# Refining a Nanobody Against the Ribosomal Protein bS6

## Two sequences

The target is bS6, a protein of the small ribosomal subunit, here from an unclassified Marinitoga bacterium. The binder is a nanobody, a single antibody domain that usually meets its target through three loops: CDR1, CDR2 and CDR3. Residues are numbered sequentially along each chain shown.

Target, bS6: MKERIYEVMFIVSPELSEENRNNEVEKVKNWIEEKVGGEIQHWERWGMRKLAYRTHQGYTEGDYTWGIFKATPDKVNALDGLFRINSQNTFRWQVFRREDLEKAEKIKQKKVEENKEVVVEEPVNSEE

Binder, starting design: QVQLQESGGGSVQAGGSLKLSCAASGRILSYFDIGWFRQAPGQDREFVATIDRDGDTYYADSVKGRFTISRDNAKNTGYLQMNSLKPEDTAVYYCAARFKPLSSFGRTIKYWGQGTQVTVSS

A model of the two together, with the target as the first chain:
């Protein structure tokens, strides 16, 4: 069975206390590890952040978590059902297969220097 | 969280070479674009080089032809080979990692290392 790489991002309800939001984040992590059988590659709590738009519930913010995990595709479908059952606590979620990351793990370093236009970015640390 | 640790800095005479390394925690650096930035005393942090997770590279004009950025995903490490060093290259060099989620509500993730000193004497 071929493992694949998935990205998950979900948003926990701002109506929950900080402690209960923490518990919800751990619950999702446990779903991935125990029910999906996934192997967490990266897990990052971003914390309470403004939403890009107001939800139907009237929320303007939510508690964001992002992760990357490896799993077999036949078991990942169960994750959507778990989110749907728990949607009162975790009101938004997305799971995507990341074929580009699968390829990136196998790419050998390329030492050819190329003259491309310089893209200047101002990097910042990701903080909660 | 991804933690980045630079190494390989030090002192060298003009014309010399150094190789900087950027090691990441969590064995996931292959998922990120890797960049190097530098900051000389009294100056703003400036871009040096990036390498995409696909291996494509980009350089500042001031370092083209002298510096080579690379990555070894199996070792979870990025590199900056610096040749023909000049006193003007003296700075603290910072490694950075960037990831853009595909999620429609995600934002670009960026991490910084603590920096390593490079000193180039005449």
């Amino acid at each position: 069975m071929k493992e694949r790489i998935y990205e998950v991002m979900f948003i926990v309800s701002p109506e929950l206390s900080e402690e209960n939001r923490n518990n919800e984040v751990e619950k999702v992590k446990n779903w991935i590890e125990e029910k999906v059988g996934g192997e967490i590659q990266h897990w990052e709590r971003w914390g309470m952040r403004k939403l890009a738009y107001r939800t139907h519930q009237g929320y303007t913010e939510g508690d964001y978590t992002w992760g990357i995990f490896k799993a077999t595709p036949d078991k990942v479908n169960a994750l959507d059902g778990l989110f749907r059952i728990n949607s009162q606590n975790t009101f938004r979620w997305q799971v995507f297969r990341r074929e580009d990351l699968e390829k990136a793990e196998k790419i050998k370093q390329k030492k050819v220097e190329e003259n491309k236009e310089v893209v200047v970015e101002e990097p910042v640390n990701s903080e909660e | 969280q991804v933690q980045l640790q630079e190494s390989g800095g030090g002192s060298v005479q003009a014309g010399g070479s150094l190789k900087l390394s950027c090691a990441a925690s969590g064995r996931i650096l292959s998922y990120f674009d890797i960049g190097w930035f530098r900051q000389a005393p009294g100056q703003d942090r400036e871009f040096v080089a990036t390498i995409d997770r696909d291996g494509d590279t980009y350089y500042a004009d001031s370092v083209k032809g002298r510096f080579t950025i690379s990555r070894d995903n199996a070792k979870n490490t990025g590199y900056l080979q610096m040749n023909s060093l000049k006193p003007e290259d003296t700075a603290v060099y910072y490694c950075a990692a960037r990831f853009k989620p595909l999620s429609s509500f995600g934002r670009t993730i960026k991490y910084w290392g603590q920096g390593t000193q490079v000193t180039v004497s005449s």

The structures and the binding outcomes below were all computed; plausible as they may be, they are predictions and not measurements.

## The site

The nanobody was modelled against a face of bS6 built from strands and a helix. The strands supply a greasy, aromatic patch (M9, F10, I11, Y64, W66, W93) edged by polar and charged residues such as E7, Q94 and R98. The helix adds D100, L101, K103 and A104, a mixture of both charges.

In the starting design, CDR3 did most of the work. Binder F105 sat among target M9, F10, I11, Y64, R92, W93 and Q94, while binder S103 and S104 hydrogen-bonded nearby. CDR1 contributed Y31, and CDR2 lay toward the helix.

Each candidate below was built on the incumbent, the best design so far. The reader may like to guess each outcome before reading it.

## P101->T with R107->P

Both mutations fell in CDR3. In the starting design, P101 packed against target M9, and R107 sat close to target R49, a residue of the same charge.

Checked in silico, the pair looked like a large binder upgrade, and it became the incumbent. In the new model T101 hydrogen-bonded to target E7, and P107 packed against target W46 and Y64. The pose also shifted, with Y58 losing its contact with target K116. Relief of the repulsion between R107 and R49 may have helped, but the two mutations were not separated.

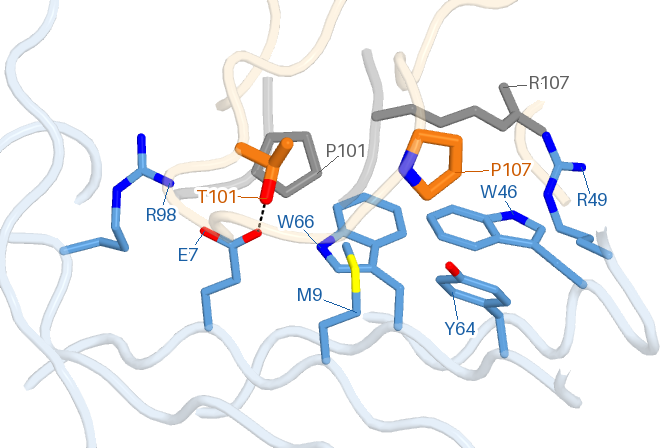
Mutations P101->T and R107->P near target residues E7, M9, W46, R49, Y64, W66 and R98, with the old side chains in gray, the new ones in orange and the target in blue. These views use one predicted model apiece and draw its polar contacts as dashes; a bond that most other predictions lack is treated as absent in the text.

## Y58->D with F99->S

Y58, in CDR2, had no steady target contact in the incumbent. F99, in CDR3, packed against target E7, W66, I68 and L101.

Predicted target affinity versus the incumbent was far lower, so the incumbent stayed. The model did not settle on a trustworthy pose, so no new contacts can be read. A likely factor is that serine is too small and polar to replace an aromatic ring beside W66, I68 and L101, though Y58->D may have contributed.

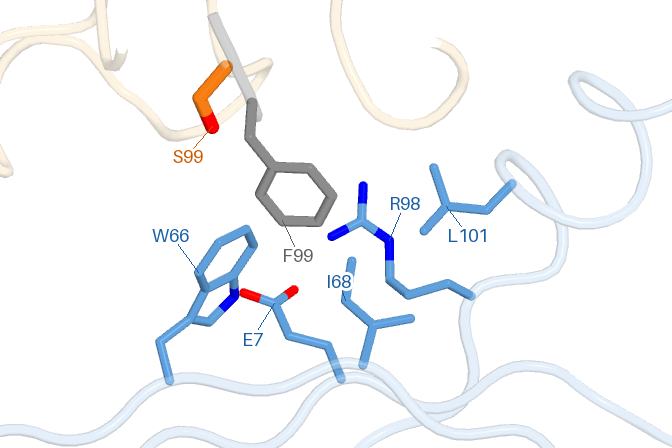
Mutation F99->S laid onto the earlier design's pose, with target residues E7, W66, I68, R98 and L101.

## K100->Y with F105->E

Both positions are in CDR3. The backbone of K100 hydrogen-bonded to target R98. F105 filled the patch formed by M9, F10, I11, Y64, R92, W93 and Q94, and its backbone hydrogen-bonded to Y64.

Given these mutations, the model would expect binding that was greatly diminished, and the incumbent was kept. Y100 retained the backbone hydrogen bond to R98. E105 formed a salt bridge with target R92 but lost its other contacts, and the pose shifted. The probable reason is that one salt bridge did not repay placing a charge where an aromatic ring had met a largely hydrophobic patch.

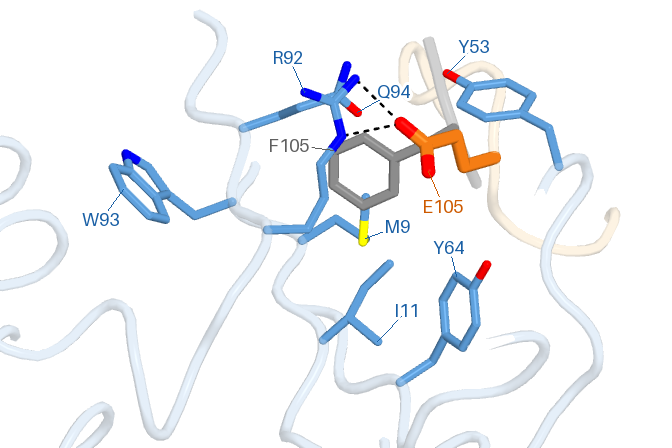
Mutation F105->E beside target residues M9, I11, Y53, Y64, R92, W93 and Q94.

## Y31->F, F32->Y and L102->R

In CDR1, Y31 packed against target I5, I68, L101 and E105 and hydrogen-bonded to E105, while its neighbor F32 only grazed W66. In CDR3, L102 packed against target F96 and R98, and its backbone hydrogen-bonded to E7.

Checked in silico, the triple mutant looked like a severe binder downgrade, and it was set aside. No reliable pose emerged, so the contacts cannot explain the result, nor can blame be assigned to any one of the three.

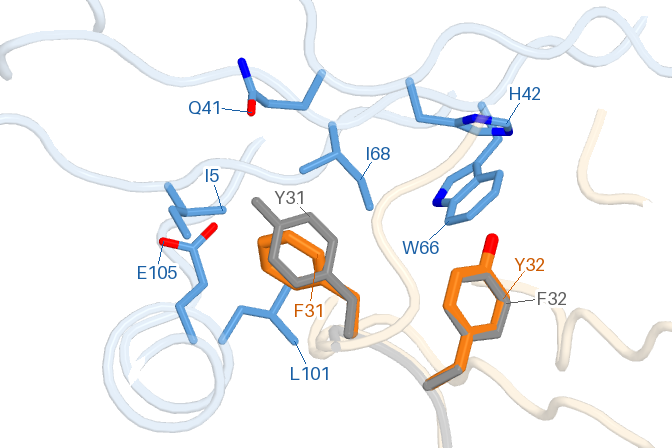
Mutations Y31->F and F32->Y laid onto the earlier design's pose, with target residues I5, Q41, H42, W66, I68, L101 and E105.

## R53->V, L102->R and G106->A

R53, in CDR2, formed a salt bridge with target D100 and packed against L101, but lay close to the like-charged R98 of the target. L102 was as in the previous candidate, and G106, in CDR3, had only marginal contact with target M9 and Y64.

Predicted target affinity versus the incumbent was higher, and all three mutations were carried forward. V53 kept the packing on L101 and gave up the salt bridge. R102 preserved the old contacts of L102, and its side chain added a hydrogen bond to the backbone of target R97. A106 packed against M9. That extra hydrogen bond may be part of the gain, but the pose shifted and the shares of the three mutations are unknown.

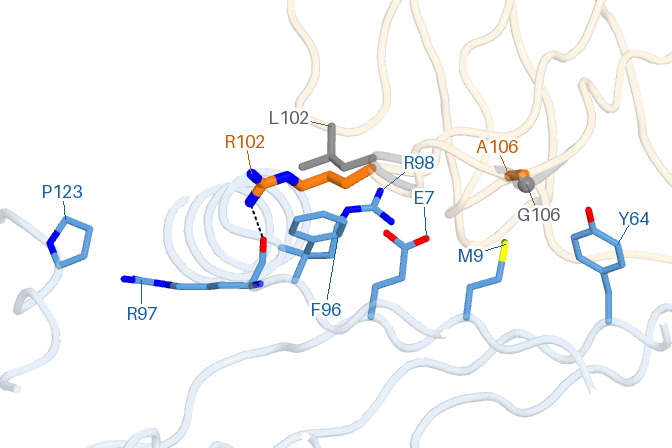
Mutations L102->R and G106->A near target residues E7, M9, Y64, F96, R97, R98 and P123.

## S30->I with D54->A

S30, in CDR1, lay at the margin of the interface, just reaching target L101. D54, in CDR2, packed against target D100 and K103 and formed a salt bridge with K103.

Given these mutations, the model would expect binding that was improved, and the pair joined the incumbent. I30 was no better placed than S30 had been. A54 still packed against D100 and K103, without the salt bridge. One reading is that removing a negative charge from beside D100 outweighed losing the attraction to K103, although S30->I was never tested apart from it.

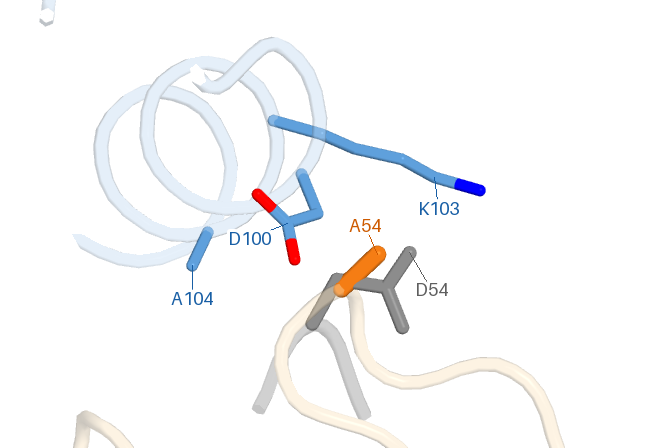
Mutation D54->A facing target residues D100, K103 and A104.

## F32->Y, F99->P and K100->P

In the incumbent, F32 had no steady target contact. F99 now packed against target W46 and W66, and the backbone of K100 hydrogen-bonded to target R98.

Checked in silico, the combination looked like a binder downgrade, and the incumbent stood. Y32 hydrogen-bonded to target E44 and packed on E44 and W66. P99 still touched both tryptophans, and P100 kept the backbone hydrogen bond while also packing on W66. In CDR2, V53 and A54 lost their packing on D100. The direct contacts therefore looked healthy, and the lower prediction may reflect the weakened CDR2 side.

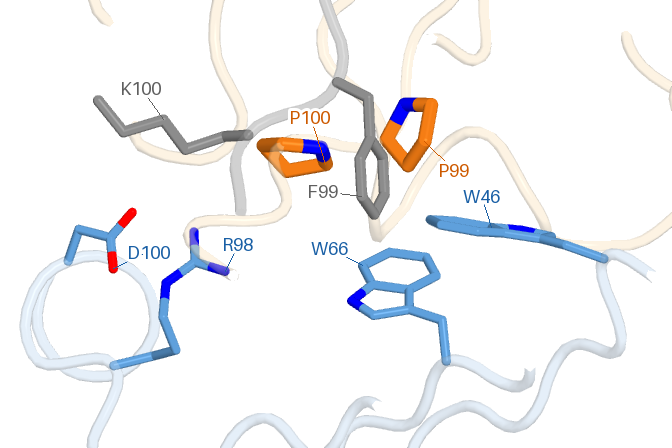
Mutations F99->P and K100->P near target residues W46, W66, R98 and D100.

## V53->L, D56->Y and T101->H

V53 packed against target D100 and L101, D56 formed a salt bridge with target K103, and T101 hydrogen-bonded to target E7.

Predicted target affinity versus the incumbent was far lower, so nothing was carried forward. L53 kept the contacts of V53. Y56 had no steady partner, and H101 exchanged the hydrogen bond to E7 for packing on M9 and W46. Tyrosine carries no negative charge to pair with K103, a plausible part of the loss, but T101->H could matter as much.

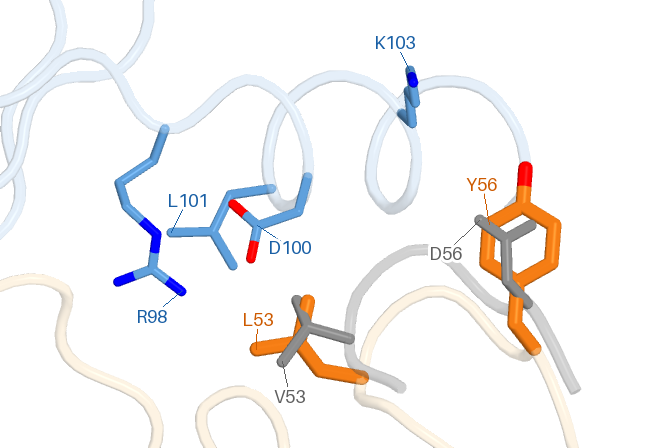
Mutations V53->L and D56->Y near target residues R98, D100, L101 and K103.

## A54->D, S104->P and A106->I

A54 packed against target D100 and K103. S104 hydrogen-bonded to target R92 and Q94 and had a backbone hydrogen bond to Q94 as well. A106 packed against target M9.

Given these mutations, the model would expect binding that was greatly diminished, and the incumbent held its place. D54 retained only slight contact with D100 and I107, P104 scarcely met Q94, and I106 reached both M9 and W66. The pose shifted, and F105 lost its packing on F10, I11 and Y64. Proline has no hydroxyl with which to replace serine's hydrogen bonds, which may account for some of the damage.

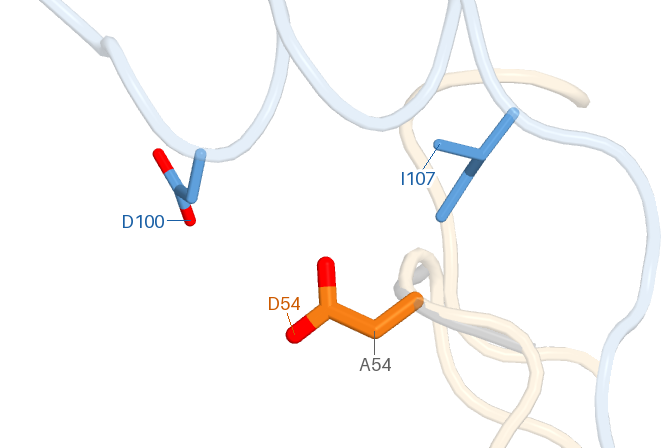
Mutation A54->D beside target residues D100 and I107, with the old binder laid onto the new pose.

## F32->Y with K100->P

This candidate left F99 in place. F32 again started without a steady contact, and the backbone of K100 with its hydrogen bond to target R98.

Checked in silico, the pair looked like a severe binder downgrade, and it was discarded. Y32 made only glancing contact with E44, W46 and W66, and P100 little more with R98 and D100. Binder R102 lost its hydrogen bonds to E7 and R97, turning instead to a salt bridge with D100 near the like-charged R98. Proline's rigidity may have disturbed this stretch of CDR3.

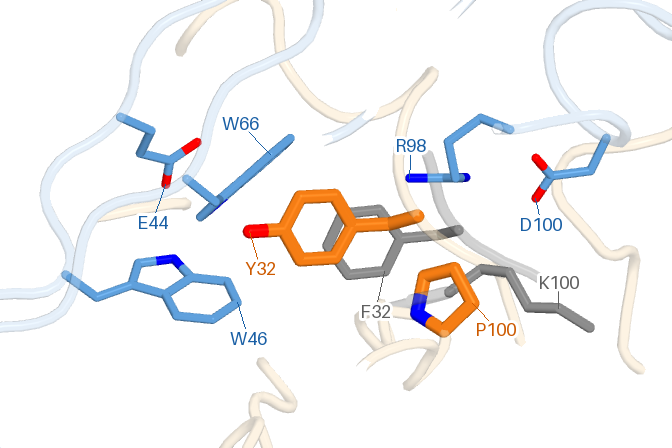
Mutations F32->Y and K100->P near target residues E44, W46, W66, R98 and D100.

## V53->L, A54->D and T101->P

V53 packed against target D100 and L101, A54 against D100 and K103, and T101 hydrogen-bonded to E7.

Predicted target affinity versus the incumbent was far lower, and the incumbent remained. The binder adopted a different pose, in which L53 packed on L101, D54 had no steady contact and P101 packed on W46. Proline's side chain cannot make the hydrogen bond that threonine made to E7, but with the whole pose changed, no single cause can be isolated.

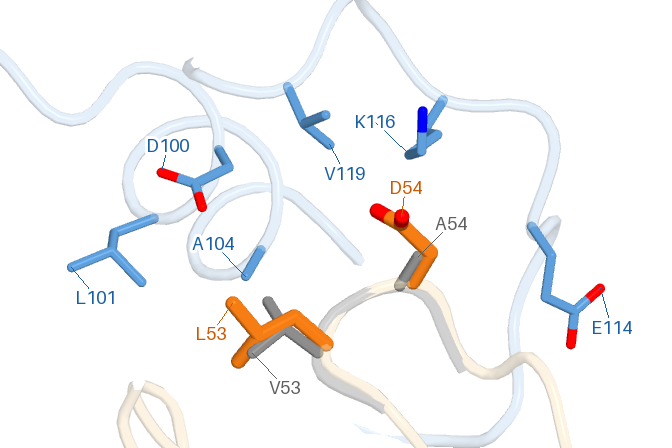
Mutations V53->L and A54->D with the old binder laid onto the new pose, near target residues D100, L101, A104, E114, K116 and V119.

## Y31->F with F32->Y

Here the CDR1 pair was tested without any other change. Y31 packed against target H42, W66, I68 and L101, and F32 had no steady contact.

Given these mutations, the model would expect binding that was essentially unaltered, so the incumbent was retained. F31 packed on the same four residues, and Y32 was as unattached as F32. The ring at position 31 appears to matter more than its hydroxyl, which had no hydrogen bond to lose in this pose.

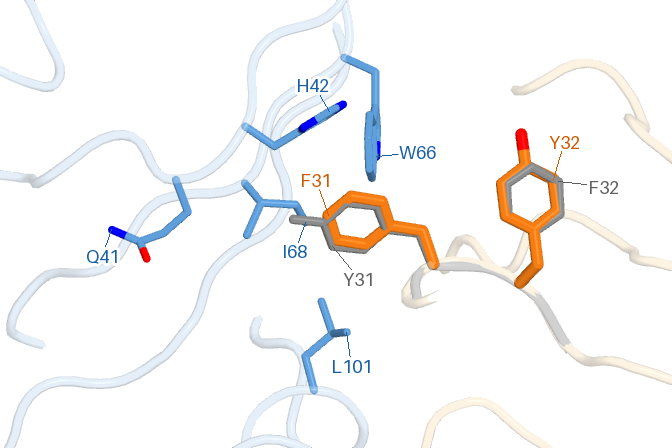
Mutations Y31->F and F32->Y near target residues Q41, H42, W66, I68 and L101.

## Y31->F with F99->P

Y31 had the four contacts just described, and F99 packed against target W46 and W66.

Checked in silico, the pair looked like a binder downgrade, and it was not adopted. F31 kept its contacts and added Q41, and P99 still packed on both tryptophans. On the CDR2 side, however, A54 lost D100 and K103, and D56 lost its salt bridge with K103. Proline offers the tryptophans no aromatic ring, which may be why F99 was preferred.

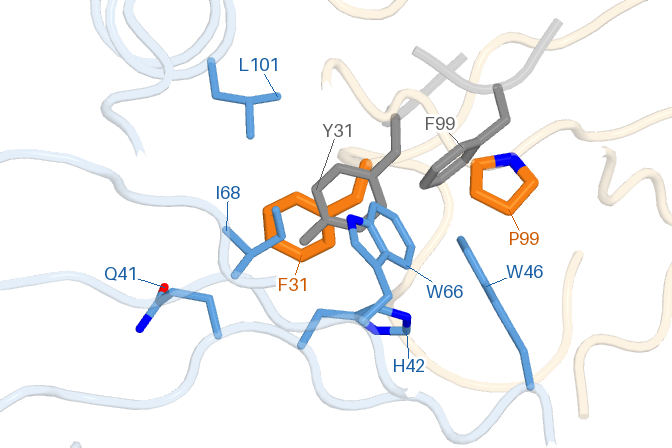
Mutations Y31->F and F99->P near target residues Q41, H42, W46, W66, I68 and L101.

## I30->K, K100->S and S103->D

I30 only brushed target L101. The backbone of K100 hydrogen-bonded to target R98, and S103 packed on M9 and hydrogen-bonded to Q94.

Predicted target affinity versus the incumbent was far lower, and the incumbent stayed. The model offered no dependable pose. An acid at position 103 would bring negative charge near target E7, a possible source of trouble, but the other two mutations cannot be cleared.

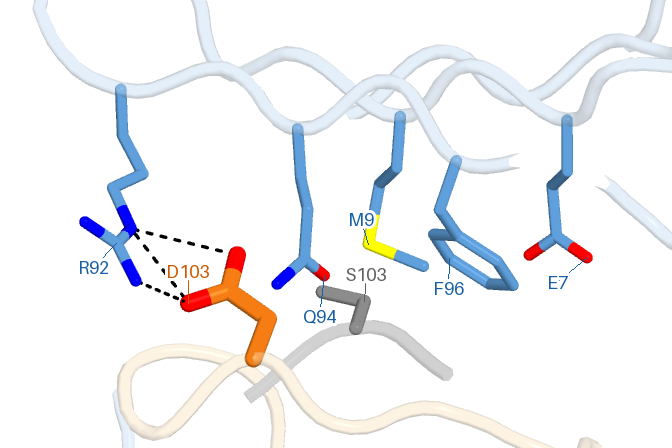
Mutation S103->D near target residues E7, M9, R92, Q94 and F96.

## F32->Y with F99->P

F32 had no steady contact, and F99 packed against target W46 and W66.

Given these mutations, the model would expect binding that was diminished, and the incumbent was kept. Y32 packed on H42 and hydrogen-bonded to E44, and P99 again touched both tryptophans. A54 and D56 once more lost their contacts with the helix. The new polar contact evidently did not compensate, and loss of the aromatic ring at 99 remains the likeliest reason.

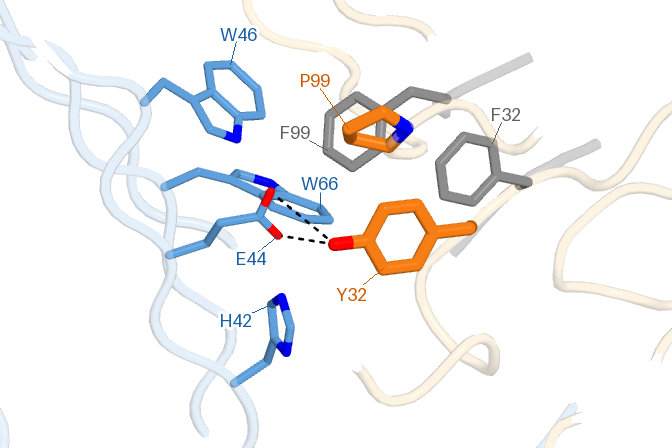
Mutations F32->Y and F99->P near target residues H42, E44, W46 and W66.

## Y31->F with K100->P

Y31 packed against target H42, W66, I68 and L101, and the backbone of K100 hydrogen-bonded to target R98.

Checked in silico, the pair looked like a severe binder downgrade, and it was rejected. F31 held H42 and I68, gained Q41 and lost W66 and L101. P100 kept its backbone hydrogen bond, but R102 lost its own to the backbone of R97, and F105 lost F10. Since Y31->F had cost nothing beside F32->Y, suspicion falls on the rigid proline.

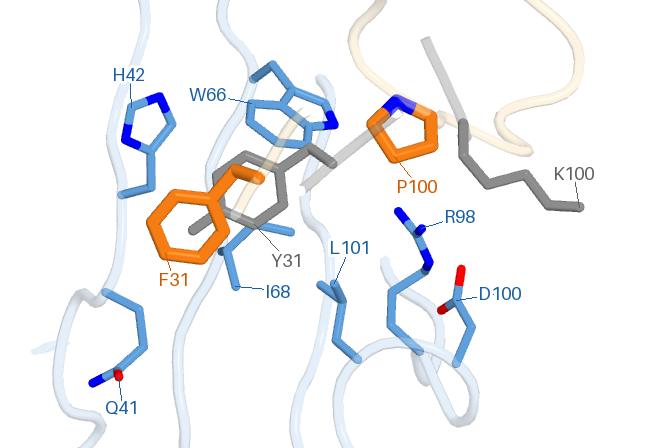
Mutations Y31->F and K100->P near target residues Q41, H42, W66, I68, R98, D100 and L101.

## The final design

The best design overall was the incumbent set by S30->I with D54->A. It carries I30, V53, A54, T101, R102, A106 and P107, and its predicted affinity was far higher than that of the starting design.

Final design: QVQLQESGGGSVQAGGSLKLSCAASGRILIYFDIGWFRQAPGQDREFVATIDVAGDTYYADSVKGRFTISRDNAKNTGYLQMNSLKPEDTAVYYCAARFKTRSSFAPTIKYWGQGTQVTVSS

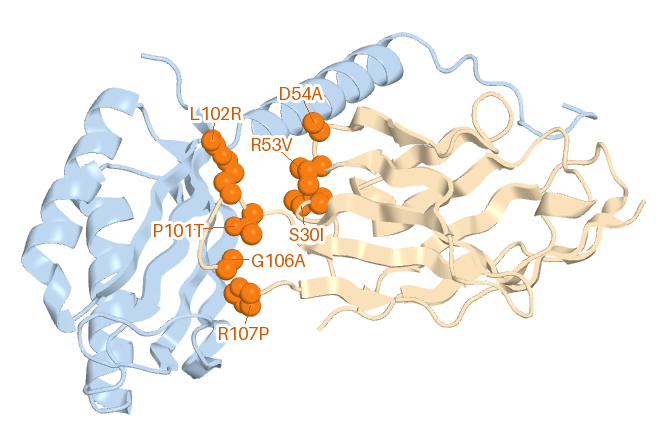
The whole final complex, with the target in pale blue, the binder in pale orange and the side chains that differ from the start as orange spheres.

## What this target wants from a binder

The predictions favor a CDR3 that carries most of the interface. At position 105 they favor phenylalanine, set into the patch around target M9, F10, I11, Y64 and W93; glutamate there coincided with a large loss. Position 99 seems to want an aromatic ring against W46 and W66, since proline fell short in every combination tried and serine came with a steeper fall.

Around that core, small polar residues suit the edge: T101 toward E7, and S103 and S104 toward Q94, with S104 also reaching R92. Their replacements were always tested in company, so this advice is tentative. R102 suits its place by hydrogen-bonding to the backbone of R97, and P107 by packing on W46 and Y64, though each arrived with other mutations. K100 is best left alone. Proline there did badly even beside CDR1 changes that were harmless as a pair, although the loss was smaller when F99 was also proline, so the two positions are not independent.

In CDR1, position 31 needs an aromatic ring, and tyrosine and phenylalanine appear interchangeable there. Position 32 tolerates either as well. Facing the helix, the predictions favor a small, uncharged residue at 54 near D100, an acid at 56 to pair with K103, and a modest hydrophobic residue at 53 against L101; whether valine beats leucine is unresolved.

The main things to avoid are acids beside D100 or within the hydrophobic patch, and prolines placed in CDR3 without regard to position: the one at 107 came with a gain, while those at 99, 100, 101 and 104 all came with losses.